A nanobody and its variants against a DUF4399 protein

The starting design was a nanobody of 118 residues, set against a DUF4399 domain-containing protein from Betaproteobacteria. All structures and effects on binding described here were computed, and none was measured.

Target sequence: MNRTGKGIYGMLLAALCALPLGSYAAGGASIEILSPKEGEIWTAGAHVVKYQVHPSPNGNHLHVYVDQQDEPIISHQMSHCPCSEQLPDLGPGTHRVTIKEATASHSLTGVESSVSFTVK

Starting nanobody sequence: QLQLVESGGGLVQAGGSLRLSCTASGSTFLMGWFRQGPGKEREFVASIFVASGSTYYADSVKGRFTISRDNAKNTLYLQMNSLKSEDTAVYYCAAFTSYEFSPESWHWGKGTRVTVSS

Here is the predicted structure of the unmutated complex.
């Protein structure tokens, strides 16, 4: 099935409210990473990312990306947050976790958040 | 250009089983099955990540359908068991060839019809 995508025609919201795209989509959807905080230092071992989600109308699950990995961890933990998702054991160094909202068909909605942190 | 060729559709009695196949002509990262029943919008059925083999299912088919891949043959399967009349639909093979995950990034097969009779 070839459906033409719905392009957002001509809308520029230049600096009116300093709204970041992807964090606060139209309709109030958002993801906020509660732990780790930006620049936080973790010890080695098993950890979770903790987050709050206000889902978009067609939000179904989350894609959780660790560093440069192409294949996300799939999480359905996005209602009755605060929520958490277990991360794989991470080696020493700087890491980045990115959480993106997806529809049931794995299409991304544009709602996302990310954080960088360090593992000793 | 990626080509997806489905086979295995047909008429089957309720409670029966059917296996769909889809051969891809090139590299894919995520493959899946969608279906469109009479008078309904197309809906997600199941997907599999090619590298990890991780699988995901719609609630309506969990426990009855199994998605799998033969990586050597670049072939996707859907084993459908305990079929019900509401499973009647055209089943579409679909694939992402990039990790952008947009609706326009799905590549689609032509579909194969499954009819479940009582």
């Amino acid at each position: 099935m070839n459906r033409t995508g719905k392009g957002i025609y001509g809308m520029l919201l230049a600096a009116l409210c300093a709204l970041p795209l992807g964090s606060y989509a139209a309709g109030g959807a958002s993801i906020e990473i509660l732990s780790p905080k930006e620049g936080e230092i973790w010890t080695a071992g098993a950890h979770v990312v903790k987050y709050q989600v206000h889902p978009s109308p067609n939000g179904n699950h989350l894609h959780v990306y660790v560093d440069q990995q192409d294949e996300p961890i799939i999480s359905h933990q996005m209602s009755h947050c605060p929520c958490s998702e277990q991360l794989p054991d991470l080696g020493p160094g700087t890491h980045r976790v990115t959480i993106k909202e997806a529809t049931a068909s794995h299409s991304l909605t544009g709602v996302e958040s990310s954080v960088s942190f360090t593992v000793k | 250009q990626l080509q997806l060729v489905e086979s295995g559709g047909g008429l089957v009695q309720a409670g029966g089983s059917l296996r769909l196949s889809c051969t891809a002509s090139g590299s894919t990262f995520l493959m899946g099955w969608f279906r469109q029943g009479p008078g309904k919008e197309r809906e997600f059925v199941a997907s599999i990540f090619v590298a990890s083999g991780s699988t995901y299912y719609a609630d309506s088919v969990k426990g009855r359908f199994t998605i799998s891949r033969d990586n050597a043959k670049n072939t996707l399967y859907l084993q459908m068991n305990s079929l019900k009349s509401e499973d009647t639909a055209v089943y579409y093979c679909a694939a992402f060839t990039s990790y952008e995950f947009s609706p326009e990034s799905w590549h689609w097969g032509k579909g194969t019809r499954v009819t479940v009779s009582s």

The nanobody sat across two target loops and the strands beside them. On one loop, target H106 lay against binder L30, F44 and Y56 and formed a hydrogen bond with binder S47, while binder F34 and P103 rested on target S105 and S107, respectively. On the other, acidic loop, binder Y99 met target D70, binder S52 hydrogen-bonded to target E71, and binder F49 covered target E71, P72 and the strand residue I74. Binder F101 spanned the site, touching target H63, P72 and L108. This was the first working design, meaning the best so far, on which each candidate was built and against which it was judged.

With Y99H, predicted binding deteriorated relative to the working design. The tyrosine had rested against target D70, whereas the histidine variant could not be placed reliably on the target. A smaller ring may have covered that spot less well, but without a trustworthy structure this was only a guess. Y99 stayed.

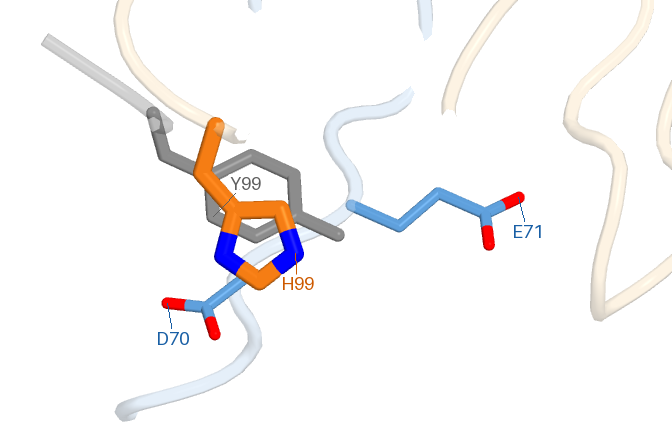
The Y99H edit beside target D70 and E71, with the old side chain in gray, the new one in orange and target residues in blue. In every panel, a dashed line is a polar contact in that particular model; the description keeps to bonds found in a majority of the models.

The predicted affinity for F101L showed a decline from the working design. Phenylalanine had fitted against target H63, P72 and L108, with a hydrogen bond joining its backbone to that of L108. The variant's position was uncertain, though leucine, hydrophobic but without a broad flat face, plausibly filled the space less well. The edit was dropped.

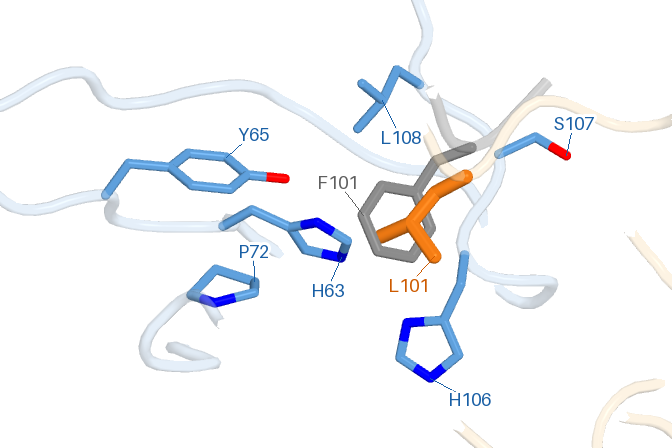
The F101L edit among target H63, Y65, P72, H106, S107 and L108.

S52Y pushed predicted binding downward. It replaced the serine that hydrogen-bonded to target E71, and no dependable arrangement of the complex emerged. Tyrosine also has a hydroxyl, but carries it at the far end of a bulky ring, so it probably could not stand in for serine. S52 was retained.

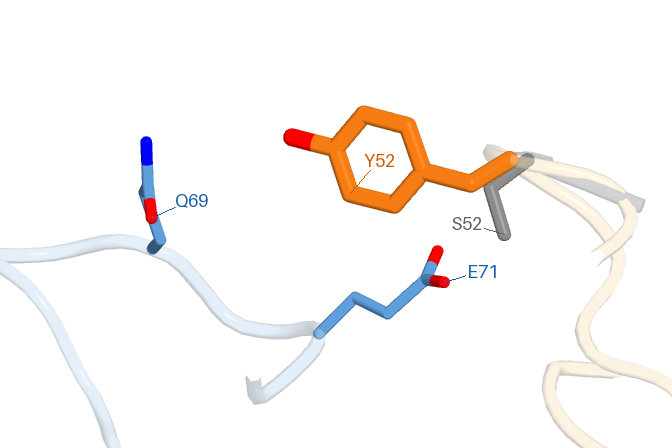
The S52Y variant laid onto the earlier design's pose, near target Q69 and E71.

Edited by S47R, the binder was expected to bind less strongly. Serine had supplied a hydrogen bond to target H106 in a spot ringed by other binder side chains. The long, charged arginine may have crowded that space, although the modelled complex was too uncertain to show it. The working design stood.

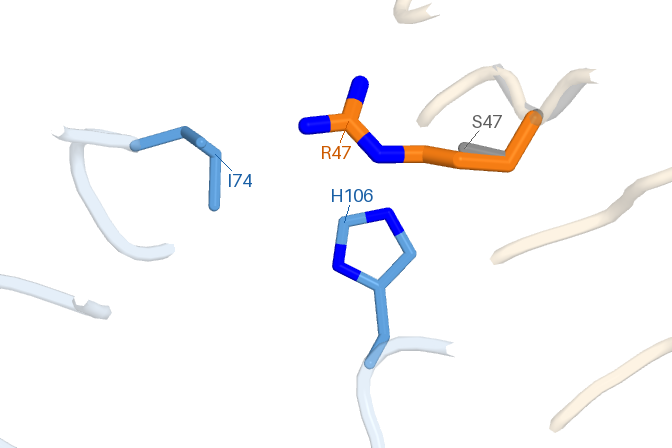
The S47R variant overlaid on the earlier design's pose, with target I74 and H106.

Candidate S47A/Y56H behaved as a compromised binder in the prediction. Alanine removed the hydroxyl that bonded to target H106, and histidine replaced a tyrosine lying against target I74 and H106. The new contacts could not be established, and because the edits came together, neither could be blamed alone. Both were discarded.

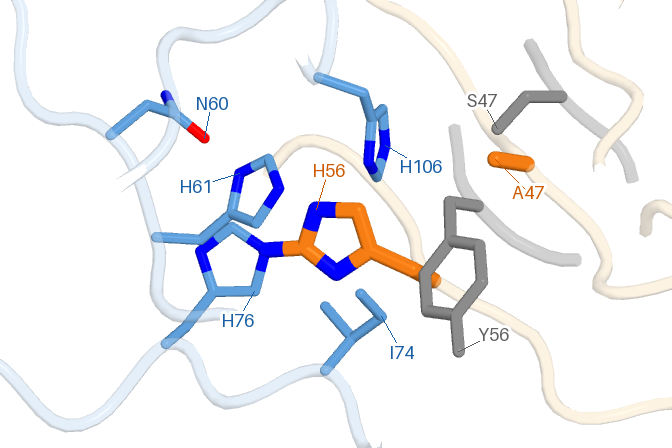
The S47A/Y56H edits with target N60, H61, I74, H76 and H106.

With S102T, predicted binding held about steady. Serine had only grazed target S107, and threonine did the same. The added methyl group apparently had little to gain or disturb at this margin of the interface, and the working design kept its serine.

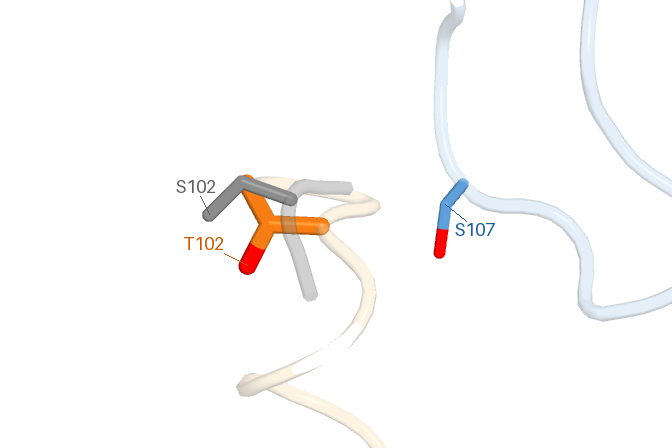
The S102T edit next to target S107.

For L30D, computed affinity fell below that of the working design. Leucine had offered a nonpolar surface to target H106, and the aspartate variant had no well-defined placement. Burying a carboxylate costs it the water that normally surrounds it, which may have added to the loss of that surface. L30 remained.

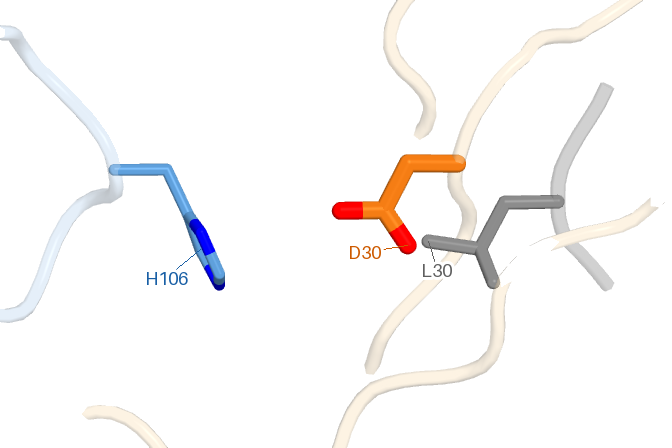
The L30D edit beside target H106.

Taken together, F49Y/F101Y moved predicted binding downward. Both phenylalanines had touched target P72, with binder F49 also reaching target E71 and I74, and binder F101 reaching target H63 and L108. Each edit added a hydroxyl that would need room and a polar partner. The structure was too doubtful to show whether either was accommodated, and the pair was set aside.

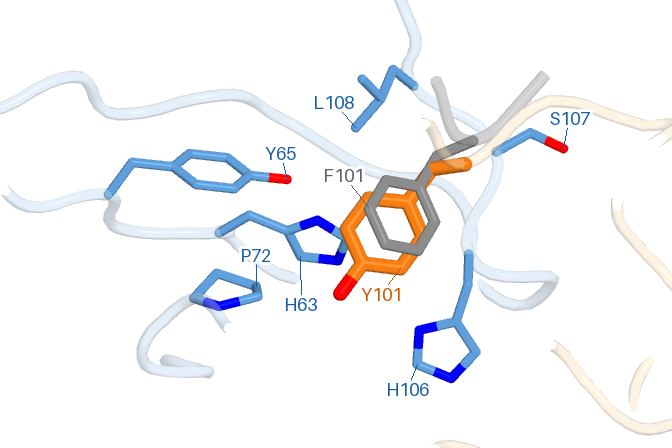
The F101Y edit among target H63, Y65, P72, H106, S107 and L108.

Given Y56M/F96R, the binder was predicted to bind more strongly. The flexible methionine kept the tyrosine's contacts with target I74 and H106 and extended to target H61 and H76. At binder position 96, phenylalanine had merely brushed target S105 and H106, whereas arginine hydrogen-bonded to the backbone of S105. The broader packing, the new bond or both could have been responsible. The pair entered the working design.

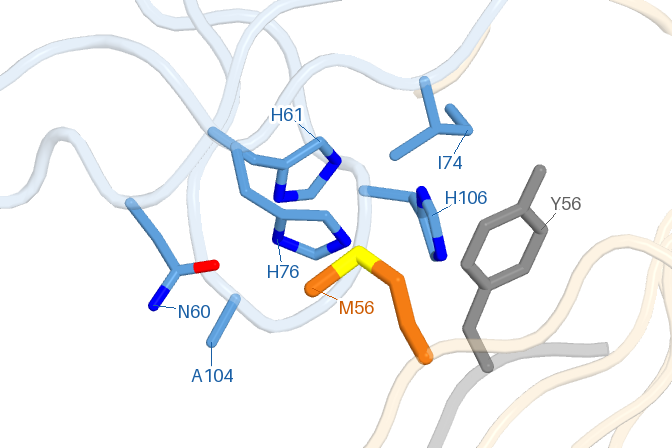
The Y56M edit with target N60, H61, I74, H76, A104 and H106.

Candidate W106T was modelled as a severely compromised binder. Binder W106 had made only glancing contact with target S105, and the threonine variant could not be positioned with confidence. So slight a contact did not explain so large a loss. Perhaps the tryptophan supported the nanobody's own binding loop. It was kept.

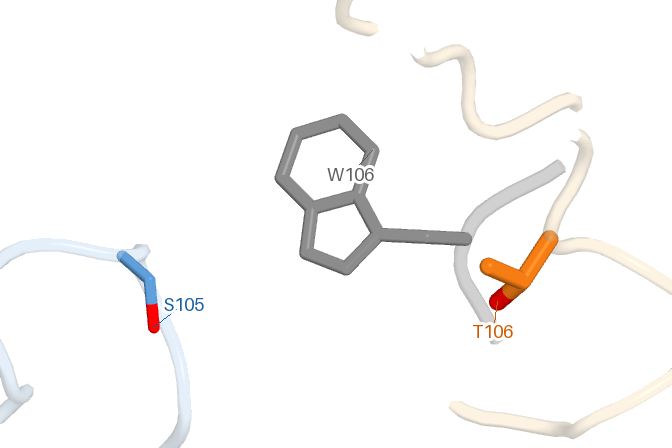
The W106T variant laid onto the earlier design's pose, beside target S105.

With S47R, now on the background carrying M56 and R96, predicted binding deteriorated sharply. The serine that bonded to target H106 was again removed, and again the complex was left unresolved. A loss on both backgrounds suggested that arginine suited this site poorly, and S47 stayed.

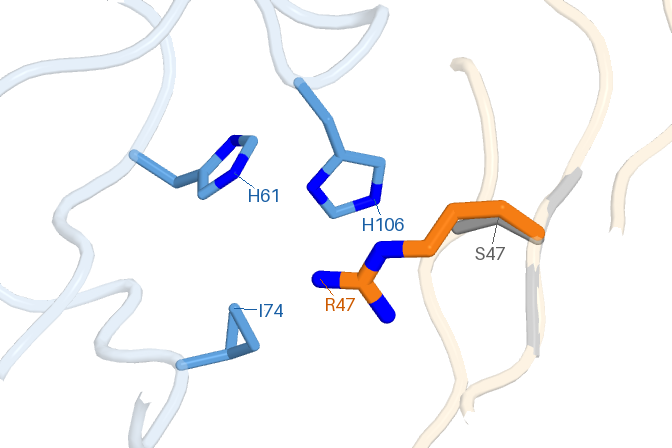
The S47R variant overlaid on the earlier design's pose, with target H61, I74 and H106.

The predicted affinity for A51R was an improvement over the working design. Alanine had scarcely reached target E71, while arginine formed a salt bridge with target D70. A long, positively charged side chain is a natural partner for an acidic loop, and this pairing likely accounted for the gain. R51 was carried forward.

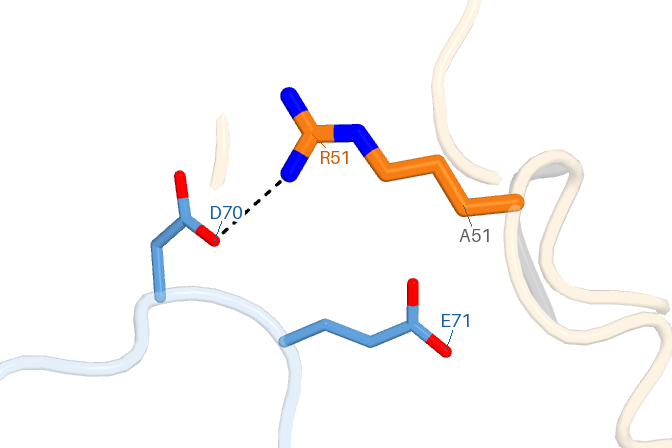
The A51R edit beside target D70 and E71.

On its own, F49Y drove predicted binding steeply downward. Tyrosine still lay against target E71, P72 and I74, but lacked the contact with target H106 that phenylalanine made in this working design. Binder R96 also lost its hydrogen bond to the target S105 backbone, and binder F101 came away from target P72. The extra hydroxyl seemed to unsettle the neighbouring interface, and the edit was rejected.

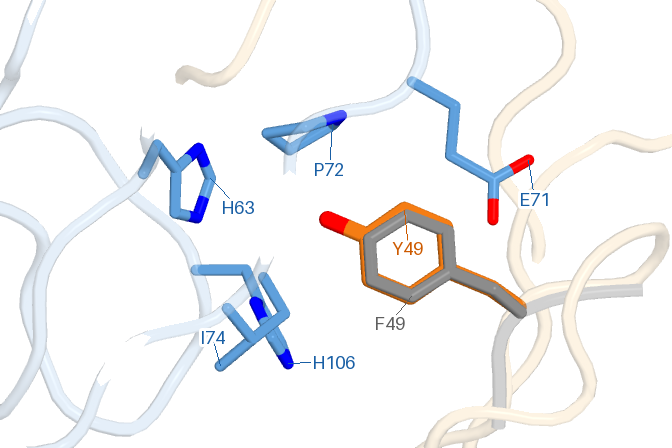
The F49Y edit among target H63, E71, P72, I74 and H106.

Edited by P103E, the binder was expected to hold the target more strongly. Proline had simply leaned on target S107. Glutamate kept that contact, hydrogen-bonded to target S105 and S107, and also bonded to S107 through its own backbone. Proline has neither a polar side chain nor a backbone NH, so the replacement probably made better use of these serines. Nearby, target H106 gained contact with binder R96 and lost it with binder F49. E103 joined the working design.

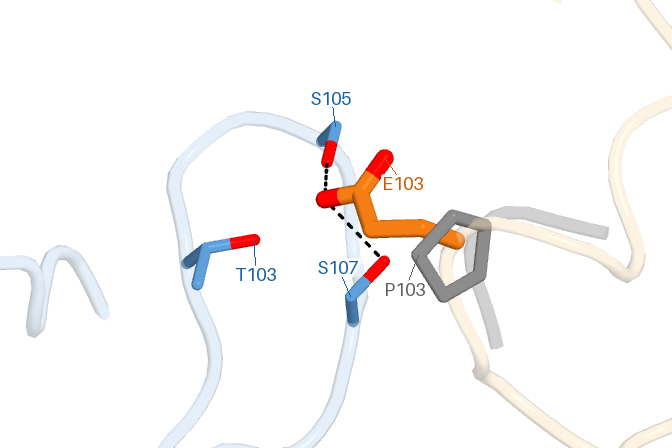
The P103E edit with target T103, S105 and S107.

Candidate F101L, built on this newer background, behaved as a much poorer binder in the prediction. Leucine preserved the backbone hydrogen bond and packing with target L108, but gave up the ring's contacts with target H63, P72 and H106. Elsewhere, binder R96 lost its packing against target H106, as did binder Y99 against target E71, while binder F49 and M56 regained target H106 and I74, respectively. The backbone bond evidently could not make up for the missing ring, and F101 remained.

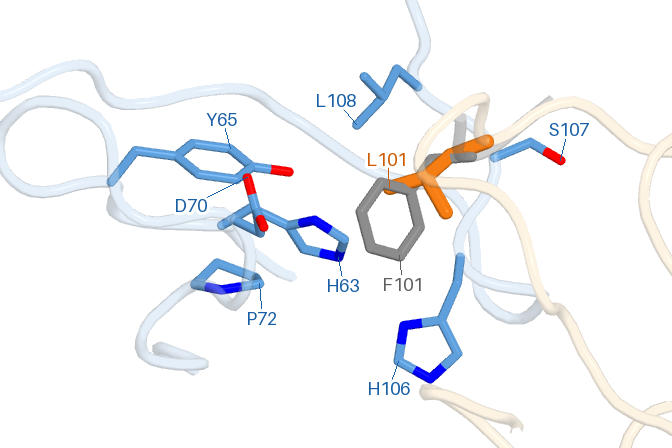
The F101L edit among target H63, Y65, D70, P72, H106, S107 and L108.

With S52R, predicted binding weakened against the working design. In place of serine's hydrogen bond to target E71, arginine bonded to target Q69, lay against E71 and made backbone-mediated hydrogen bonds with it. These richer contacts did not explain the decline. Together with S52Y, the result hinted that this position favoured a small residue, and serine stayed.

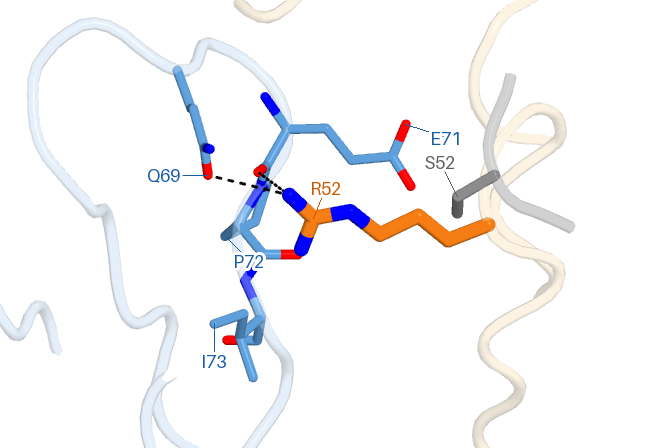
The S52R edit near target Q69, E71, P72 and I73.

Y99P pushed predicted binding upward. By this stage tyrosine lay against target D70 and E71 and hydrogen-bonded to E71. Proline kept only the D70 contact, but binder F29 now settled against both acidic residues. Since histidine had fared worse than tyrosine here, albeit on the starting background, smaller size alone was an unlikely reason. Proline's constrained backbone may have shaped the loop in a way that admitted F29. The edit was kept.

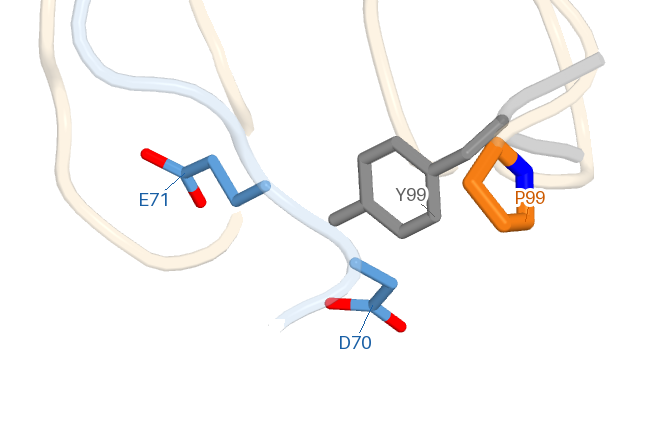
The Y99P edit beside target D70 and E71.

The best design of the series carried A51R/Y56M/F96R/Y99P/P103E. Its predicted binding was far better than that of the start, and its interface was modelled with confidence. In this complex, binder R96 hydrogen-bonded to target S107 and the backbone of target H106, while binder W106 bonded to the backbone of target S105.

Final nanobody sequence: QLQLVESGGGLVQAGGSLRLSCTASGSTFLMGWFRQGPGKEREFVASIFVRSGSTMYADSVKGRFTISRDNAKNTLYLQMNSLKSEDTAVYYCAARTSPEFSEESWHWGKGTRVTVSS

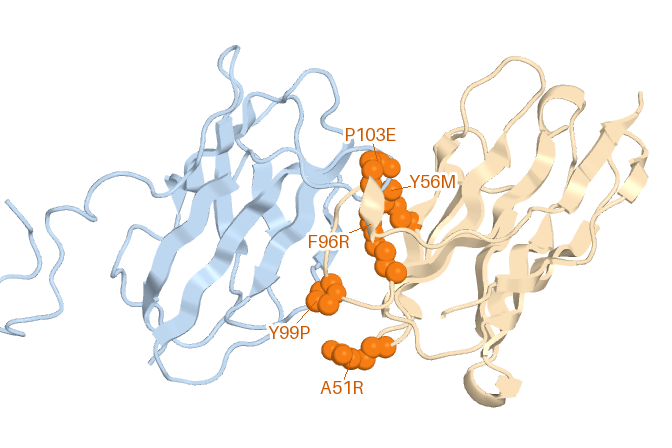
The whole final complex, with the target in pale blue, the binder in pale orange and the side chains that differ from the start as orange spheres.

Overall, the predictions favoured a binder that enclosed target H106 and covered the neighbouring patch around target P72. Phenylalanines at binder positions 49 and 101 covered that patch, while nonpolar L30 and small, hydrogen-bonding S47 met the histidine. Binder F34 and F44 also lined the histidine's loop, though neither was varied. Around this centre, the favoured binder offered arginine at 51 to target D70 and glutamate at 103 to target S105 and S107, along with serine at 52, proline at 99 and tryptophan at 106. Methionine at 56 and arginine at 96 were supported only as a pair.

On the binder, the predictions disfavoured arginine at 47, bulky residues at 52, aspartate at 30, histidine at 99, an added hydroxyl at 49, and loss of the aromatic side chain at 101 or 106. Charge was favoured only in particular places: next to the same acidic target loop, arginine improved predicted binding at position 51 and weakened it at 52.